# A nanobody against D-inositol 3-phosphate glycosyltransferase

The surface covered by this nanobody was a patch of helices and adjoining loops on D-inositol 3-phosphate glycosyltransferase from Agromyces. It presented a mixture of charged side chains, nonpolar side chains and exposed backbone.

Target sequence: MSVRAIQDRETWKGRLSEQEEDVLAELPSAFILGASRFVRYKKLEEAIRVGEAARMPVVIAGAGPDGQYLRQAAASGSVKVRFIDAPSDAMLYALYEHADVFVFAAVEDFGIMPVEAMAAGTPVIVNSIGGAREPVERIGGGAVLRGSTDNDIRRALKEALSADRDSMRVGAQAFDAEEFDSSILRWKEESIA

Starting nanobody sequence: DVQLVESGGGSVQAGGSLRLSCAASGRLSINSIMAWFRQAPGKEREFVVAIRMILEKTSYADSVKGRFTISVDNAKDTVYLQMNSLKPEDTAVYYCAAKKYSPRVKEPYKYWGLGTQVTVSS

Structure prediction before any mutation:
Amino acid sequence: MSVRAIQDRETWKGRLSEQEEDVLAELPSAFILGASRFVRYKKLEEAIRVGEAARMPVVIAGAGPDGQYLRQAAASGSVKVRFIDAPSDAMLYALYEHADVFVFAAVEDFGIMPVEAMAAGTPVIVNSIGGAREPVERIGGGAVLRGSTDNDIRRALKEALSADRDSMRVGAQAFDAEEFDSSILRWKEESIA
Amino acid sequence: DVQLVESGGGSVQAGGSLRLSCAASGRLSINSIMAWFRQAPGKEREFVVAIRMILEKTSYADSVKGRFTISVDNAKDTVYLQMNSLKPEDTAVYYCAAKKYSPRVKEPYKYWGLGTQVTVSS
């Protein structure tokens, strides 16, 4: 995970293909983003659910065996969903930057992608269970999804959308691999004093 | 499609109060902005107040600040405009408008009500 790479916008924008730029130009001006491998435990359908509660279009980016399941969930829903298959790193970074909110409902030990989205200045909604919650709460760049009702989701959206985008970009720098190692060393030094 | 329906207009003496409502129907995004504009006879339409619905953040024109208060009922997709200390120069047709919020692109107000008349007599 490299917060510096995501924040070096000139470099990754230069890696976008003409086709990728055309897709970006076609995206809605406001949308919910879900992105990961398309596997059941990533719970990407929760991004569609958030879009439905918000009455906002959704972009789903990634690839994997659950692709048809997700497309069927999108087709039976009430909002437009755009799928972007197997995005490049540059395309993923552009999607983070263009999105209003990034939804990452996976239960994992650490939330790498939520930190990447916050590094791009995009607030996140994460599962209340799992490791993605900690960086979100520490950075202050998002909200935790605490229930499944429309009101629960709208409450999470209100909290996430209230976050300061400049503050979250700065706060995400503490989770860069180099900065993380420095923090561990500082802790050991303080313990010796 | 979104439809906007205003109500609550009428006539009042200077110094009086009126409360306008605007109900949105259809599929208005909760991350939308709703606003009031007004147009007096022979004048251009002017901004009065806007609210970002989900955050309830407001922006008022200087001419109404302190006298007008906007509020929202997000469960009903309805905004209210409490107009106090009304002056003859507040006489106008008041229009409800709505647009999408985008941090990247300045969106135009795409949805407009038919307007409601407010008349303030001396």

Residues are numbered sequentially along each chain, without an antibody numbering scheme. All structures and changes in binding came from computation, and none from experiment.

At the start, CDR1 lay against target A54, R55 and R154 and formed hydrogen bonds with target S78 and D100. CDR2 covered the target helix bearing K158, L161 and S162, while CDR3 reached target S29 and H98. Framework residue D77 added a salt bridge to target R55. Each variant was made from the best design so far, called the incumbent, and compared with it.

## CDR1 and CDR2 against the helices

The binder mutation R52F ranked lower than the starting design, which remained the incumbent. The arginine in CDR2 had only grazed target L161, yet with phenylalanine the nanobody could not be placed reliably. So slight a contact did not explain the loss.

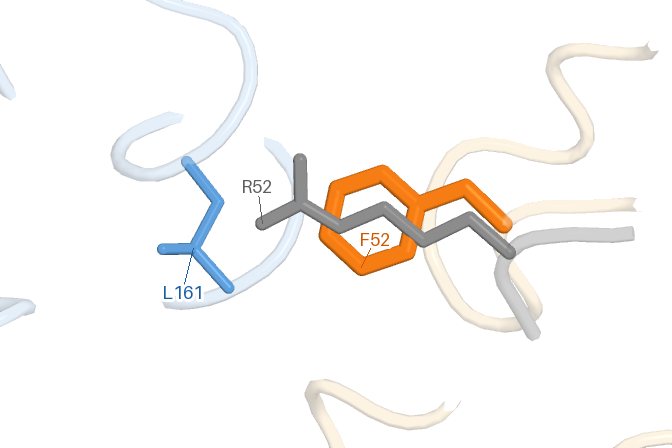
R52F is shown beside target L161, with the old side chain in gray, the new one in orange and the target in blue. Each close-up shows one of several predicted models, with close polar atoms joined by dashes; some don't hold up in repeat predictions, and the text doesn't count them.

In CDR1, I30V was predicted to stabilize the complex, and the variant became the incumbent. Like isoleucine, valine rested against target A54 and R154 and shared a main-chain hydrogen bond with A54. The unchanged contacts offered no explanation, although valine, which keeps the β-branch with one carbon fewer, may have fitted the space more easily.

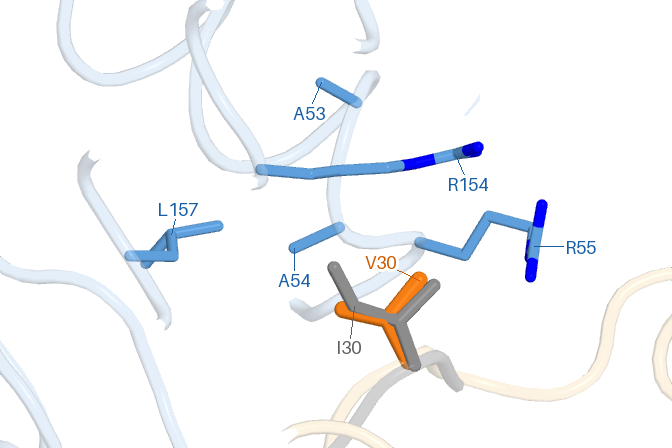
I30V is shown with target A53, A54, R55, R154 and L157.

The CDR2 variant L55P ranked far lower. Leucine had lain across target K158, L161 and S162, whereas proline yielded no dependable model of the complex. Proline has less reach, restricts the backbone and lacks an amide hydrogen, so it may have both removed packing and distorted the loop.

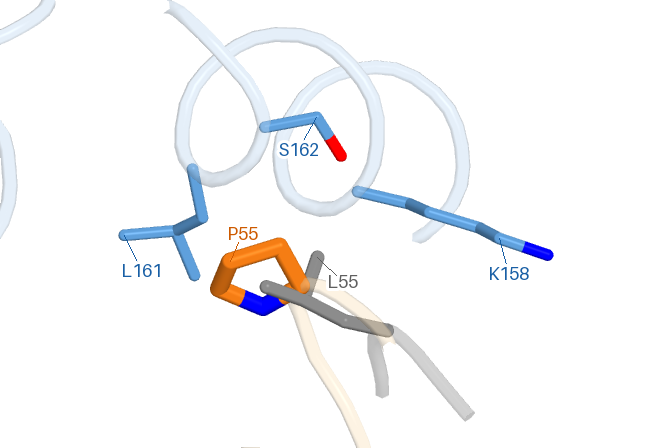
L55P is shown with target K158, L161 and S162.

Made together, N31D and I54L ranked higher, and both were carried forward. In CDR1, N31 had formed a hydrogen bond with target D100, and aspartate instead put a negative charge near that acidic residue, which is normally unfavorable. In CDR2, leucine kept the isoleucine's contacts with target L157 and K158 but lost the one with L161. Elsewhere, binder K100 gained a hydrogen bond to target S29. Neither mutation was tested alone, so the improvement could be assigned only to the pair.

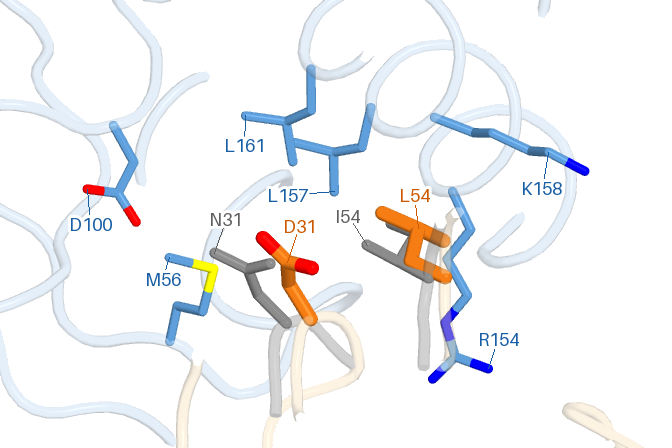
N31D and I54L are shown with target M56, D100, R154, L157, K158 and L161.

L55M was predicted to destabilize the complex and was discarded. The incumbent's leucine touched target K158 and L161, while methionine touched L161 and S162. A branched leucine may have covered the hydrocarbon stem of the lysine better than a flexible, unbranched chain could.

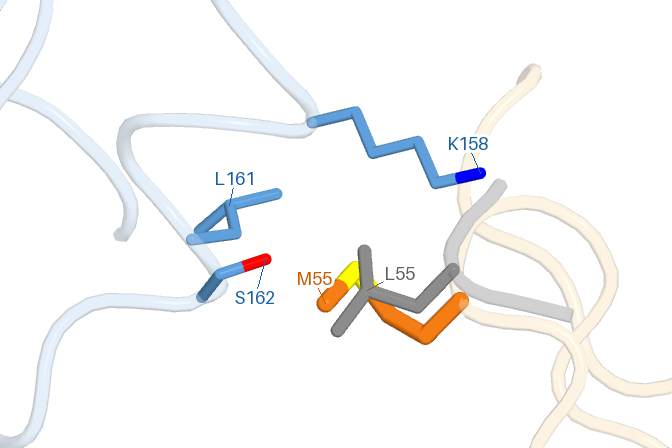
L55M appears beside target K158, L161 and S162.

With V30L in CDR1, the design ranked lower. Leucine preserved the backbone hydrogen bond to target A54 and the packing against A54 and R154, and binder P103 gained a contact with target R165. These contacts did not account for the decline. Valine had now outranked both isoleucine and leucine, which suggested a site with little room to spare.

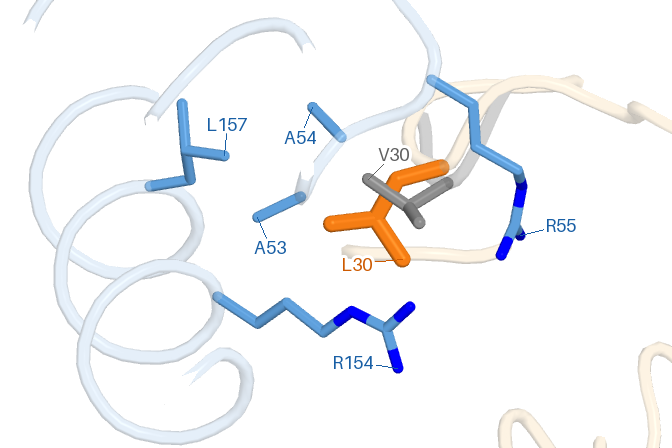
V30L appears among target A53, A54, R55, R154 and L157.

## The loop at target S29 and the helical surface

The CDR3 mutation S102H was predicted to destabilize the complex greatly. Histidine, like serine, lay against target S29 and formed a hydrogen bond with its backbone. However, binder K100 lost its hydrogen bond to that residue, and binder R104 gained one to the backbone of target E97 while approaching the positive charge of target R165. The larger ring may have pushed its neighbors into a poorer arrangement.

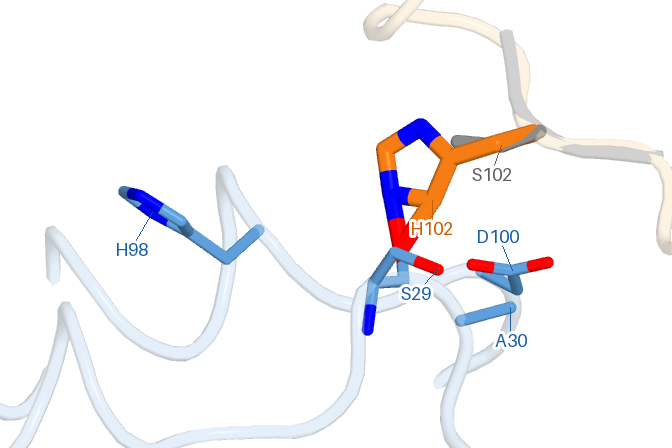
S102H is shown with target S29, A30, H98 and D100.

S29V, in the nanobody's own CDR1, ranked far below the incumbent. The serine had made only glancing contact with target A54, R55 and M56, and the valine variant had no well-defined position on the target. Direct contacts explained little here, but a small polar residue may have been needed for the shape of the loop.

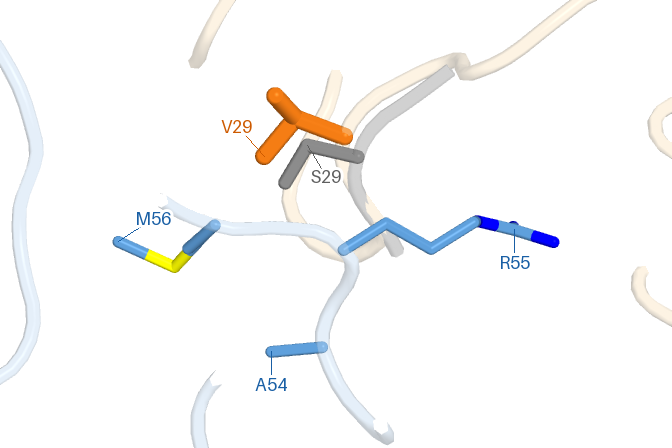
Binder S29V is shown with target A54, R55 and M56.

Introducing L54D into CDR2 was predicted to destabilize the complex severely. Leucine had nestled against target L157 and K158, and with aspartate no reliable binding arrangement emerged. An acid near a lysine can look attractive, but this position probably depended on nonpolar contact, and partly burying a carboxylate carries a cost in lost hydration.

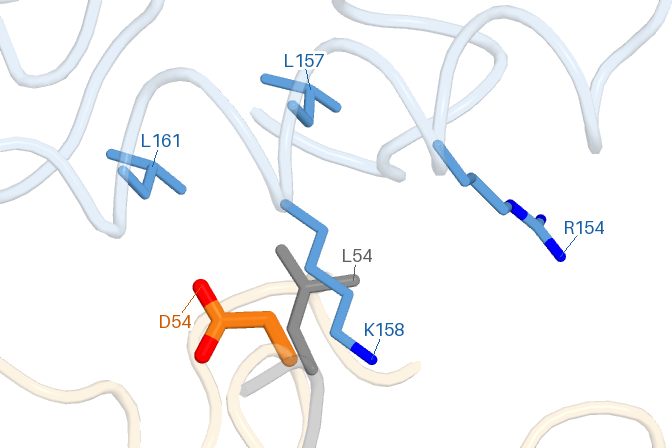
The L54D variant is laid onto the earlier design's pose, with target R154, L157, K158 and L161.

At the adjacent binder position, L55A ranked far lower. Leucine had spanned target K158 and L161, whereas the alanine variant could not be positioned with confidence. Alanine shortens the side chain without the backbone restrictions of proline, so the result pointed to a need for nonpolar bulk. The milder penalty for methionine agreed with that reading.

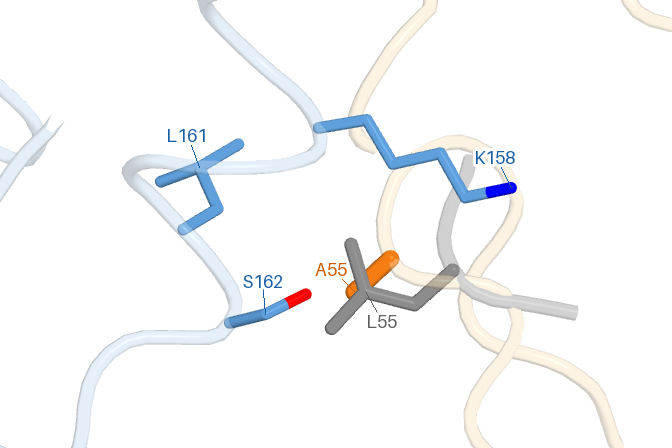
L55A is drawn beside target K158, L161 and S162.

## CDR3 around target S29 and H98

The charge reversal E107K in the binder was predicted to destabilize the complex. Glutamate had formed a hydrogen bond with target S29, which lysine scarcely reached. Binder K100 and S102 also lost their hydrogen bonds to that serine. The carboxylate may therefore have helped to organize a polar network beyond its own contact.

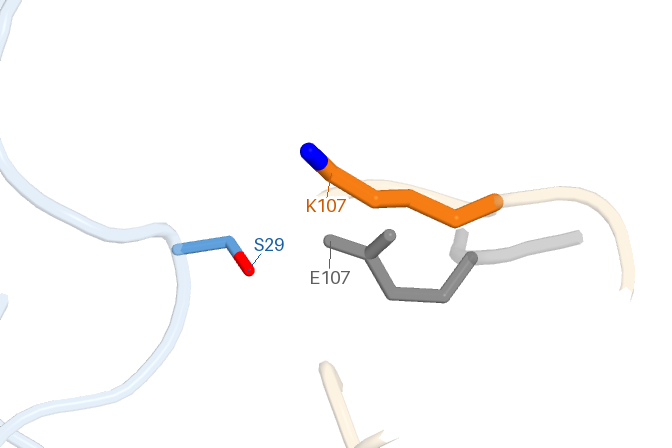
E107K is shown with target S29.

The variant carrying R104M ranked far lower. The binder's arginine had rested on target H98, and its replacement left the placement of the nanobody uncertain. Methionine offers a long chain but no guanidinium group. Because R104 had bonded to the backbone of target S29 and H98 in the starting design, the loss of that polar end was a plausible cause.

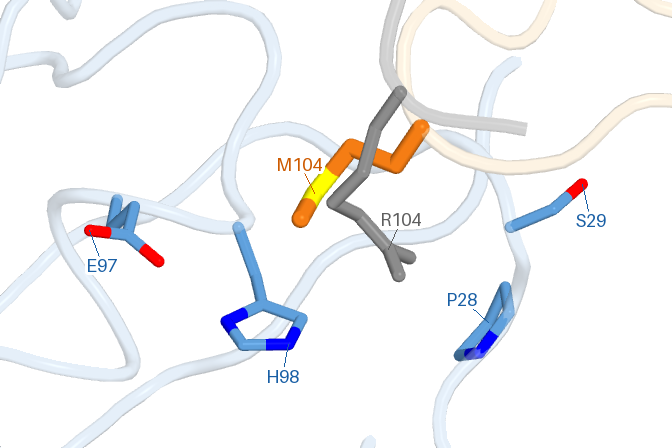
R104M is shown with target P28, S29, E97 and H98.

P103R was predicted to stabilize the complex and was kept in the new incumbent. The binder's proline had only brushed target D100 and R165. Arginine formed hydrogen bonds with the backbone of target E97 and A99 and lay along R165, and binder D31 was no longer close to the like charge of target D100. Backbone carbonyls are good partners for a guanidinium group, and these gains apparently outweighed any repulsion from target R165.

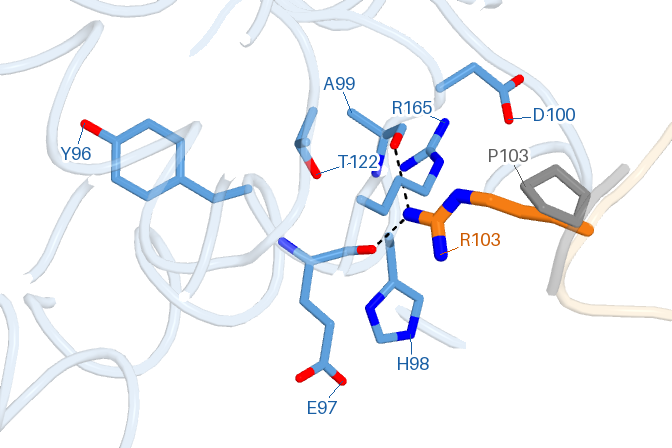
P103R is shown with target residues including E97, H98, A99, D100 and R165.

Against this incumbent, E107W ranked far lower. Tryptophan kept a hydrogen bond to target S29 and also pressed against it, but binder V105 lost its contact with that serine, and binder D31 again came near target D100. The indole may have crowded the loop. Together with the lysine result, this suggested that the size and negative charge of glutamate suited the position.

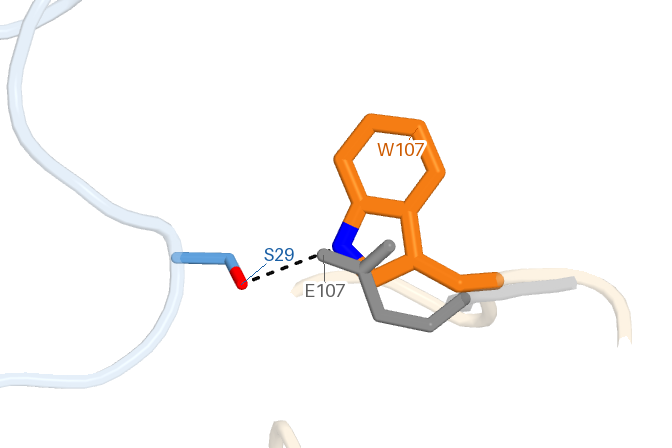
E107W is drawn beside target S29.

## CDR2 beside target K158

A large destabilization of the complex was predicted for L54W. Leucine had contacted target L157 and K158, whereas tryptophan lay on R154 and K158. Binder E56 lost its salt bridge to target K158, and binder R27 no longer rested on target R55. The bulky ring probably could not settle against L157 and shifted the surrounding interface, so nonpolar character alone appeared insufficient.

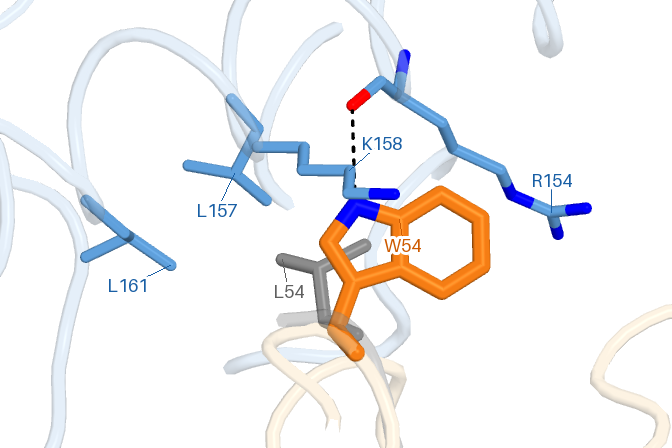
L54W is shown with target R154, L157, K158 and L161.

## The interface as a whole

The best design carried I30V, N31D, I54L and P103R. It ranked far higher than the starting nanobody, and its interface was predicted with confidence.

Final nanobody sequence: DVQLVESGGGSVQAGGSLRLSCAASGRLSVDSIMAWFRQAPGKEREFVVAIRMLLEKTSYADSVKGRFTISVDNAKDTVYLQMNSLKPEDTAVYYCAAKKYSRRVKEPYKYWGLGTQVTVSS

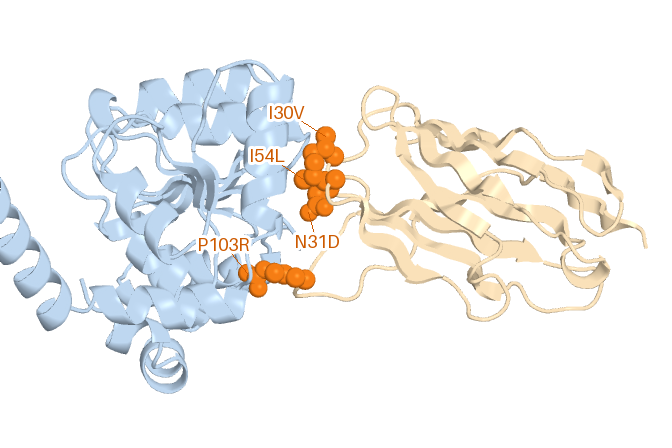
The final complex is shown with the target in pale blue, the binder in pale orange and the side chains that differ from the start as orange spheres.

On the target's helices, the predictions favored aliphatic side chains of closely matched size. Valine suited binder position 30, against target A54 and R154, and leucines suited binder positions 54 and 55, along target L157, K158 and L161. Around them, the CDR1 backbone formed hydrogen bonds with target A54 and R55, while binder E56 and D77, neither of which was varied, made salt bridges to target K158 and R55, respectively. Binder D31 and L54 were favored over the starting residues only as a pair.

In CDR3, the predictions favored polar side chains that could bond to exposed target backbone. Binder R103 reached target E97 and A99, and binder R104 reached target P28, S29 and H98. A small serine at binder position 102 and a glutamate at 107 joined V105 around target S29.

The changes to avoid in the binder, by these predictions, were aromatic rings at 52, 54, 102 and 107, an acid at 54, a shorter or unbranched residue at 55, methionine at 104 and lysine at 107. Sparse contact did not mean that a position was free to change: replacing binder P103 improved the ranking, but the predictions favored keeping binder S29 and R52.